Researcher: The target is the ribosome maturation factor RimM, from Bacillota.

Target sequence: MEYMYIGRVANTHGVKGVIKVLPTTDDPKRFELLKKVTIEDARGKEADYTVVKVKYLHQFVLLELKEVIDMNMAESLKQGIIKIPKEEALPLETDEYYVQDLIGLKVYDHLDAYLGTLKDVLFTGSNEVYVVTLESGKELLLPAIKDCILNVDMADQRMKVYVMEGLM

Starting binder: SEEEKKKLEKILEPFFKRVEILQGLKEKAKGSDNYERYSRLIDEELKEIMKVIKERKKLSDEELKKKVDELDEGLKAIEREMQ

The two are predicted to dock like this:
């Protein structure tokens, strides 16, 4: 079964087993639409959990899960990966991508010169920021805007970008 | 690490907010007879923002805050030009 990764269990919250989740999706409001999630714990054990309640606290999502009734059970899920079947993920617009699908793309400039590999995506509350590790080992930060991200070819695992003069 | 990533996101937040505003201004400018002039002014401001971000590790938190204020003045000047 193919999964979409949507968050990671960062900590526990309270004595009734609420978990504090750090989202890895670009729209954490998506958690409100979920009825069930799969959590892979730190030991690789997978289980399904029923979402009872969703609350937001700064950068975290607080999940109350029916099957998690006390703090000990919640503690066992720390560092777990929260995921849903890919077919249950929200539909993407033509030029939208899940973060997990972008990591590792080979990045080229507008002249087809190889720059490096997409390492990470940052969320600043505004535009997403693509972090490219250059061949030199230095990091290049690119805003995810049309003027900078020219093309994403998932079939070839390539991203074409425009780097403003003097920013390399 | 996640902690370093969140710290970087916080540092970048004010700069990328201005990037978003400038992209909105560029879309607005497409209806103007002066599109090329406005687009050039916007691109120069974007370039300045990205230059500050590139050099951010050489700047203190206070210096970064001052740079954001200077970028705000540049952004406001562009908005006035387009009115």
């Amino acid at each position: 079964m193919e999964y979409m990764y949507i968050g990671r269990v960062a900590n526990t919250h309270g004595v009734k087993g609420v978990i504090k989740v750090l989202p890895t999706t670009d729209d954490p409001k998506r958690f409100e639409l979920l009825k069930k999630v799969t959590i892979e714990d730190a030991r690789g054990k997978e289980a399904d959990y029923t979402v009872v309640k969703v609350k937001y606290l700064h950068q975290f999502v607080l999940l109350e899960l029916k099957e998690v009734i006390d703090m000990n059970m919640a503690e066992s899920l720390k560092q777990g990966i929260i995921k849903i079947p890919k077919e249950e993920a929200l539909p993407l617009e033509t030029d939208e991508y899940y973060v997990q699908d972008l990591i590792g793309l080979k990045v080229y400039d507008h002249l087809d010169a190889y720059l490096g590999t997409l390492k990470d995506v940052l969320f600043t509350g505004s535009n997403e920021v693509y972090v490219v590790t250059l061949e030199s080992g230095k990091e290049l930060l690119l805003p995810a805007i049309k003027d900078c991200i020219l093309n994403v070819d998932m079939a070839d695992q390539r991203m074409k970008v425009y780097v403003m003069e003097g920013l390399m | 690490s996640e902690e370093e990533k969140k710290k970087l996101e916080k540092i970048l937040e004010p700069f990328f907010k201005r990037v978003e505003i400038l992209q909105g201004l560029k879309e607005k400018a497409k209806g103007s007879d002066n599109y090329e002039r406005y687009s050039r002014l916007i691109d120069e401001e974007l370039k300045e923002i990205m230059k500050v971000i590139k050099e951010r590790k050489k700047l203190s938190d206070e210096e970064l805050k001052k740079k954001v204020d200077e970028l705000d003045e540049g952004l406001k000047a562009i908005e006035r030009e387009m009115q």

Modeller: All structures and effects here come from computation, and none has been measured by experiment.

Researcher: The first mutant combines Lys6Glu and Val19Glu in the binder's first helix. Lys6 has no lasting target contact, while Val19 rests against the target's Ile145. What happens?

Modeller: Predicted binding is weaker. Glu6 forms a salt bridge with the target's Arg8 and Glu19 lies against its Pro143, but the binder's Glu20 loses a hydrogen bond to target Ser126, and its Lys26 loses a salt bridge to target Asp147. Putting a charge on a hydrophobic patch may be costly, though the replacements cannot be judged separately.

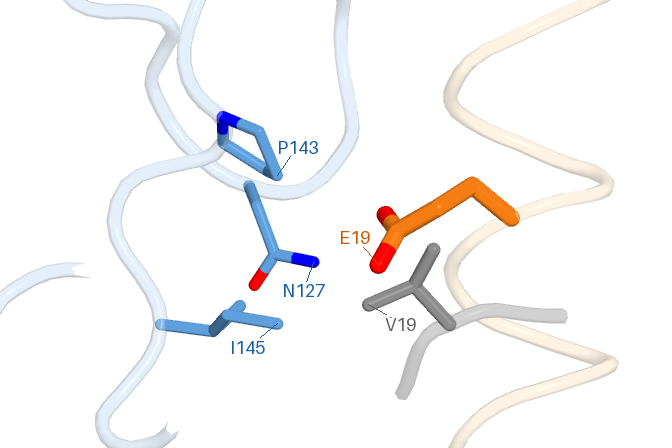
Val19Glu near target Pro143 and Ile145, with the old side chain gray, the new one orange and target residues blue. The close-ups each come from a single predicted structure, whose polar contacts are dashed; the text follows the consensus of the predictions, so the two can differ.

Researcher: What about Glu9Lys with Arg40Lys? Glu9 touches the target's Leu122 and Phe123 and hydrogen-bonds to the Phe123 backbone. Arg40, in the second helix, makes no steady contact.

Modeller: The pair is predicted to destabilize the complex greatly, and the binder can no longer be placed reliably. I suspect Glu9Lys, since lysine cannot accept a hydrogen bond as glutamate does.

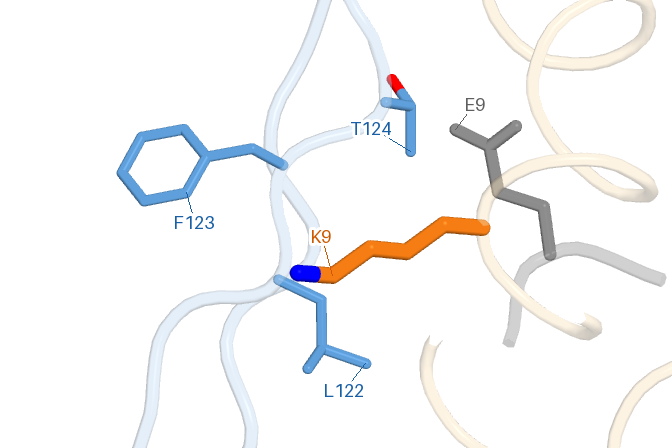
Glu9Lys beside target Leu122, Phe123 and Thr124.

Researcher: And Glu9Ala alone, at that same contact with Leu122 and Phe123?

Modeller: It is expected to reduce affinity. The binder shifts, Ala9 touches the target's Thr124, and the hydrogen bond to Phe123 disappears, as do those from binder Lys5 and Glu20. Glu9 probably helps hold the helix in register.

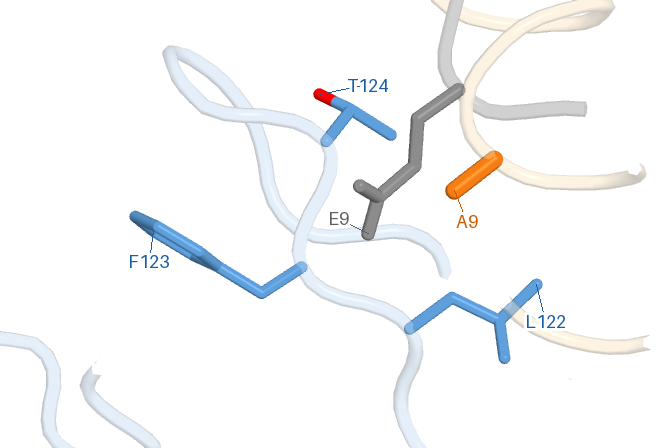
Glu9Ala with target Leu122, Phe123 and Thr124.

Researcher: In the second helix, Lys47 leans on the target's Met164. How does Lys47Phe fare?

Modeller: It is predicted to stabilize the complex and becomes the baseline. Phe47 touches both Met164 and the target's Leu167. An aromatic ring likely covers these greasy loop residues better than a flexible, charged chain.

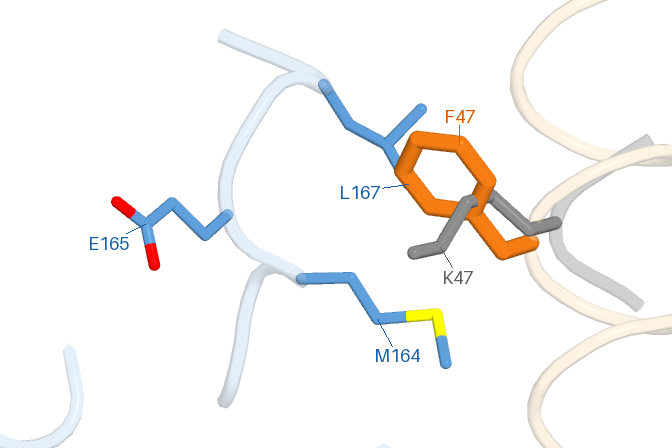
Lys47Phe next to target Met164, Glu165 and Leu167.

Researcher: Next are Glu2Lys and Phe16Met. Glu2 only grazes the target's Arg8, while Phe16 sits against its Thr124, Val129 and Pro143.

Modeller: Predicted binding is stronger, so both join Phe47 in the baseline. Lys2 has no stable contact. Met16 keeps the ring's partners and adds the target's Asn127, while binder Leu12 reaches target Val129 and binder Ile53 reaches target Leu141. Flexible methionine may let the helices settle closer, but its effect is not isolated.

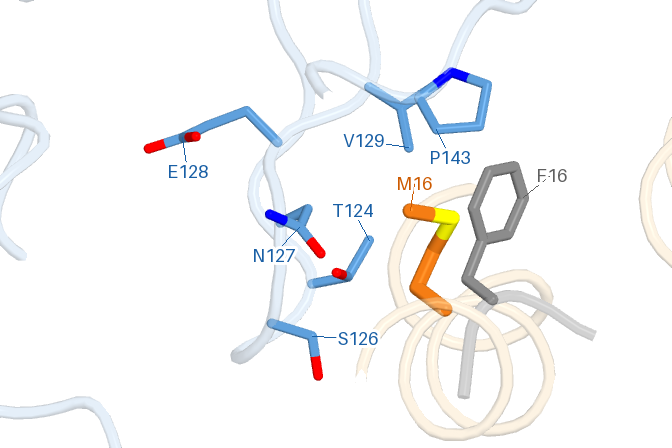
Phe16Met among target Thr124, Asn127, Val129 and Pro143.

Researcher: What of Lys5Leu with Arg56Gln? Lys5 touches the target's Leu122, forms a salt bridge with its Asp120 and hydrogen-bonds to its Val121 backbone. Arg56 just brushes target Leu141.

Modeller: This mutant is expected to be a weaker binder. Leu5 retains only the Leu122 contact, and Gln56 has no steady partner. Losing lysine's polar bonds is a plausible cause, though Arg56Gln may contribute.

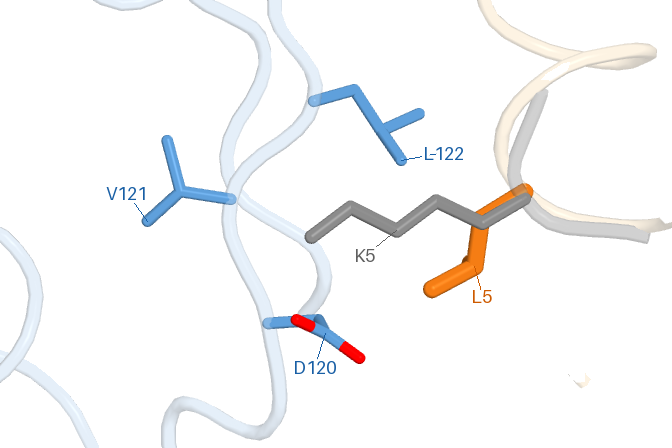
Lys5Leu beside target Asp120, Val121 and Leu122.

Researcher: Lys17, in the first helix, hardly reaches the target's Ser126. What does Lys17Pro do?

Modeller: It is predicted to be very harmful. Pro17 is just as marginal a contact, while the binder's Leu46 loses its hold on target Met164. Proline lacks the amide hydrogen that a helix relies on, so it probably distorts the binder.

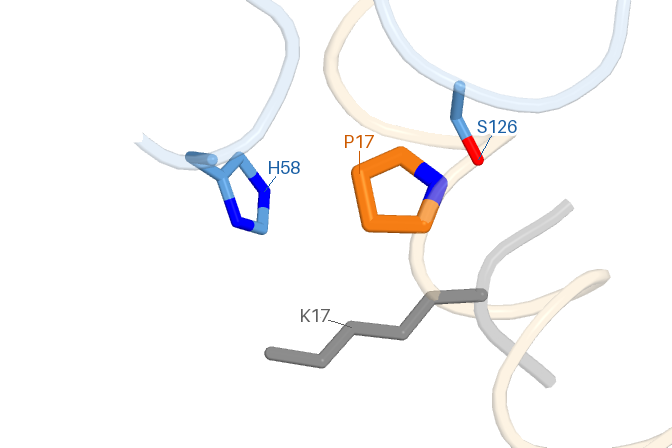
Lys17Pro with target His58 and Ser126.

Researcher: Now Arg56Lys by itself, where arginine skims the target's Leu141?

Modeller: Predicted binding is weaker. Lys56 skims Leu141 too, and binder Lys54 loses a hydrogen bond to the target's Gly166 backbone. These small differences offer no clear explanation.

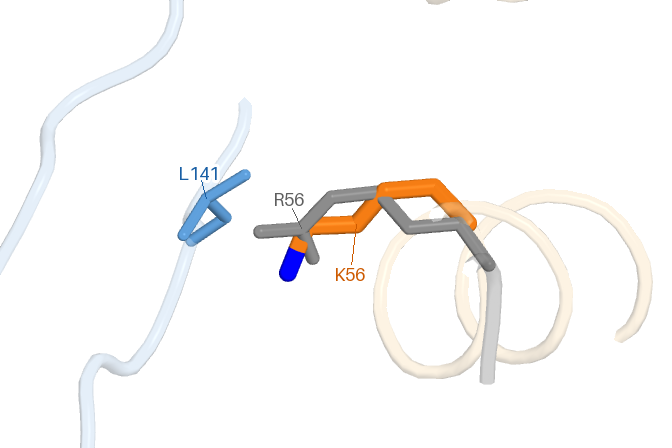
Arg56Lys near target Leu141.

Researcher: Lys54 itself lies against the target's Leu167 and hydrogen-bonds to the backbone of its Gly166 and Met168. What about Lys54Gln?

Modeller: That is predicted to be harmless, with no real gain, so the baseline keeps lysine. Gln54 still touches Leu167, adds the target's Leu140 and Leu141, and hydrogen-bonds to the Leu141 backbone. The new contacts seem to offset the lost ones.

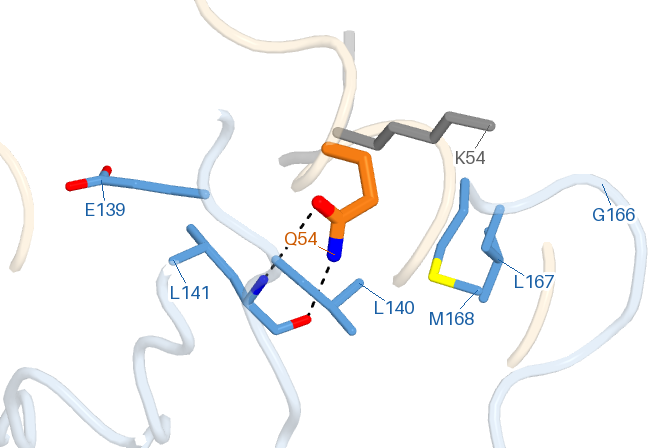
Lys54Gln among target Leu140, Leu141, Gly166, Leu167 and Met168.

Researcher: The binder's Leu8 nestles against the target's Leu122. How about Leu8Phe?

Modeller: It is expected to reduce affinity sharply, and no dependable binding arrangement emerges. There are thus no contacts to interpret, but the ring may be too bulky for the space leucine fills.

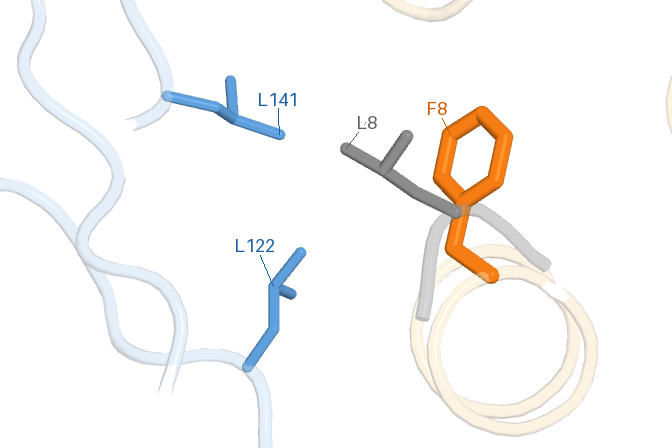
Leu8Phe beside target Leu122 and Leu141.

Researcher: And Lys5Glu, where lysine bonds to the target's Asp120 and Val121 and touches Leu122?

Modeller: Predicted binding is much weaker. Glu5 still touches Leu122, but it loses the polar bonds and puts a negative charge near Asp120. Repulsion in place of attraction would explain why this fares worse than the mutant carrying neutral leucine.

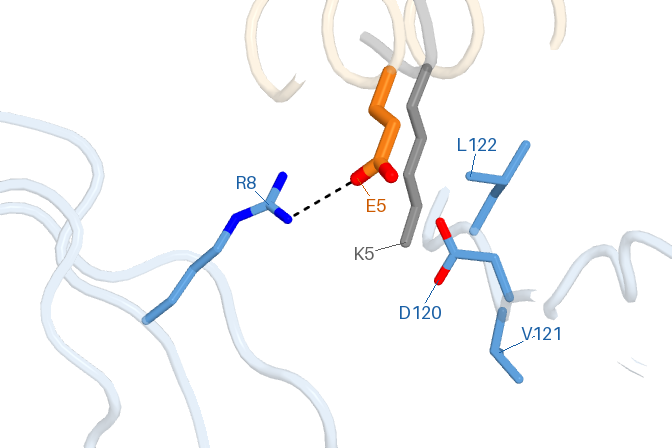
Lys5Glu with target Arg8, Asp120, Val121 and Leu122.

Researcher: Lys2 has no regular partner on the target. What does Lys2Ser do?

Modeller: Predicted binding is about the same, and the baseline stands. Ser2 also stays clear of the target. This suggests that Lys2's charge matters little and that Met16 accounts for their joint gain, although that remains an inference.

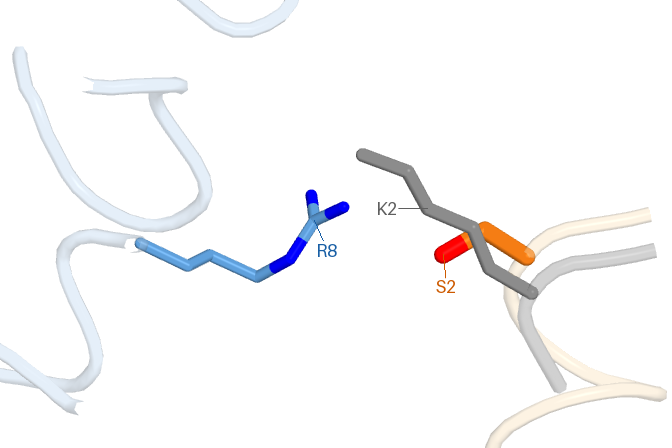
Lys2Ser near target Arg8.

Researcher: Glu13, in the first helix, rests on the target's Thr124. What follows from Glu13Thr?

Modeller: It is predicted to destabilize the complex severely. Thr13 still touches Thr124, but binder Leu12 and Met16 both leave target Val129, and Met16 also leaves Pro143. New hydrogen bonds elsewhere, to the target's Ser126 and Asn127, apparently do not compensate. Threonine is uncharged and branches next to the backbone, and either feature might unsettle the fit.

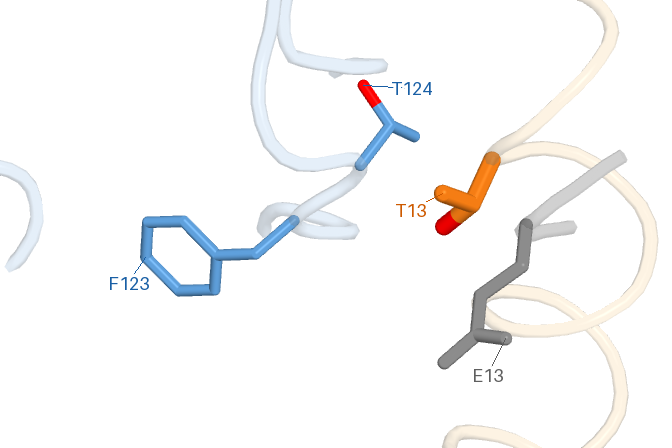
Glu13Thr by target Phe123 and Thr124, with the old binder laid onto the new pose.

Researcher: Take Glu20Val with Phe47Met. Glu20 touches and hydrogen-bonds to the target's Ser126, and Phe47 covers its Met164 and Leu167.

Modeller: This is expected to be a far weaker binder. Val20 touches the target's Asn127 instead, and its side chain cannot hydrogen-bond. Met47 keeps the ring's partners. The lost bond is the more visible change, but losing the ring could matter too.

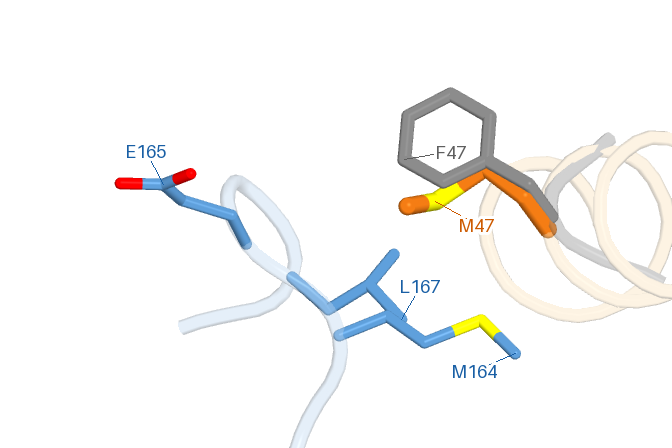
Phe47Met next to target Met164, Glu165 and Leu167.

Researcher: Met50, in the second helix, contacts the target's Pro143 and Leu167. What about Met50Gly?

Modeller: Predicted binding is far weaker. The binder sits differently, with the Gly50 backbone hydrogen-bonding to the target's Ser126. Glycine removes a hydrophobic side chain and loosens helices, and both effects probably undermine the original arrangement.

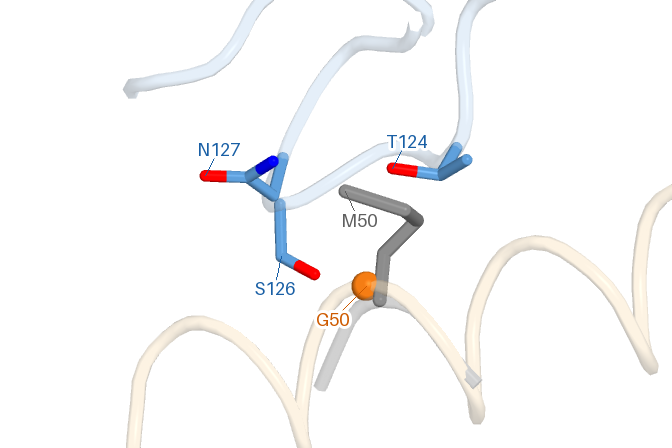
Met50Gly with target Thr124, Ser126 and Asn127, the old binder laid onto the new pose.

Researcher: Lys26, late in the first helix, forms a salt bridge with the target's Asp147. How does Lys26Glu do?

Modeller: It is predicted to be highly harmful, leaving the binder's placement uncertain. Glutamate would likely repel Asp147, which already has the binder's acidic Asp43 nearby.

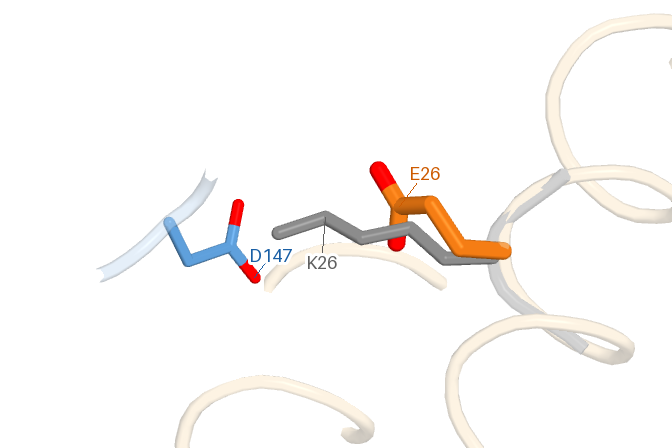
Lys26Glu near target Asp147, with the mutant laid onto the earlier design's pose.

Researcher: What about Glu13Asp, at the position resting on the target's Thr124?

Modeller: It is expected to enhance affinity and is carried into the baseline. Asp13 hydrogen-bonds to the target's Gly125 backbone, while binder Met16 gives up its Asn127 contact. Unlike threonine, aspartate keeps the carboxylate, and its shorter reach than glutamate seems to suit this loop.

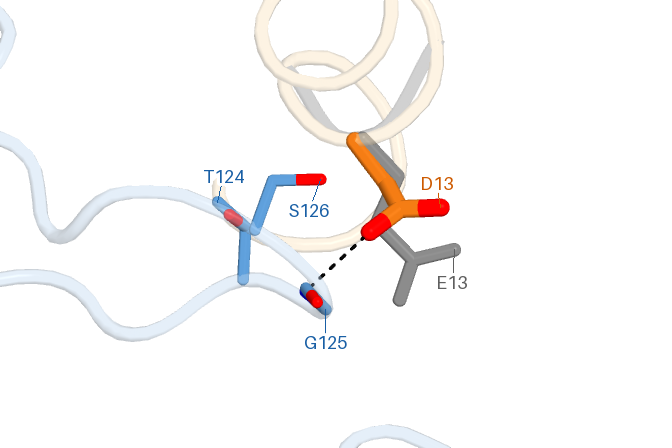
Glu13Asp by target Thr124, Gly125 and Ser126, with the old binder laid onto the new pose.

Researcher: And Lys26Leu, again at the salt bridge to the target's Asp147?

Modeller: Predicted binding is much weaker. Leu26 finds no lasting partner, binder Leu12 loses target Val129 and Leu141, and binder Met16 loses Pro143. Since both neutral and acidic replacements do badly, the salt bridge itself probably anchors this end of the helix.

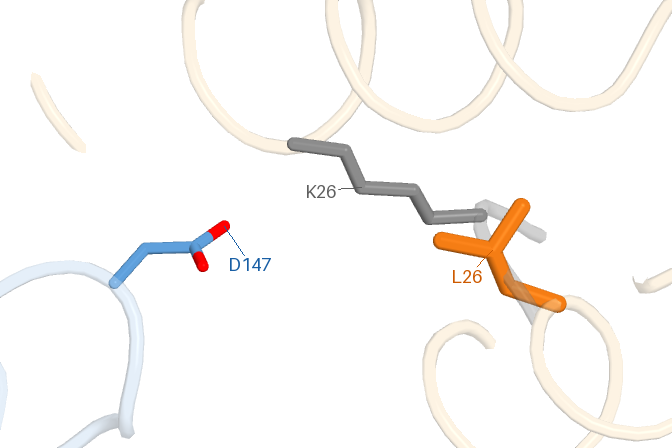
Lys26Leu near target Asp147.

Researcher: Which design is best overall?

Modeller: The baseline carrying Glu2Lys, Glu13Asp, Phe16Met and Lys47Phe. It is expected to be a far stronger binder than the starting design, and its interface is modelled with confidence.

Final binder: SKEEKKKLEKILDPFMKRVEILQGLKEKAKGSDNYERYSRLIDEELFEIMKVIKERKKLSDEELKKKVDELDEGLKAIEREMQ

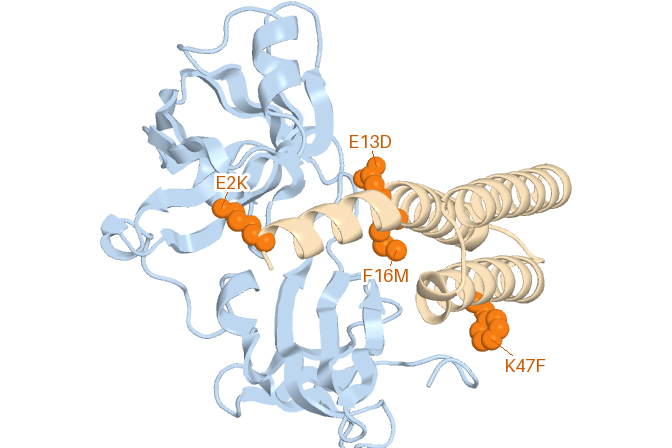
The final complex, with the target pale blue, the binder pale orange and side chains that differ from the start as orange spheres.

Researcher: So what does this target want from a binder?

Modeller: The predictions favor a hydrophobic center held by well-placed polar bonds. On the first helix, Leu8, Leu12, Met16 and Val19 cover the target's Leu122, Val129, Leu141, Pro143 and Ile145. On the second, Leu46, Phe47, Met50 and Ile53 meet its Met164, Leu167, Pro143 and Leu141, with an aromatic ring preferred to lysine at 47.

Around that center, they favor positive charges at binder positions 5 and 26, facing target Asp120 and Asp147. They also favor hydrogen-bond acceptors along the target's loop, with Glu9 reaching Phe123, Asp13 reaching Gly125 and, less certainly, Glu20 reaching Ser126. Binder position 2 tolerates serine and 54 tolerates glutamine, while 56 does better with arginine than lysine.

The predictions argue against acidic or hydrophobic residues at 5 and 26, a ring at 8, threonine at 13, proline at 17, glycine at 50 and probably a charge at 19.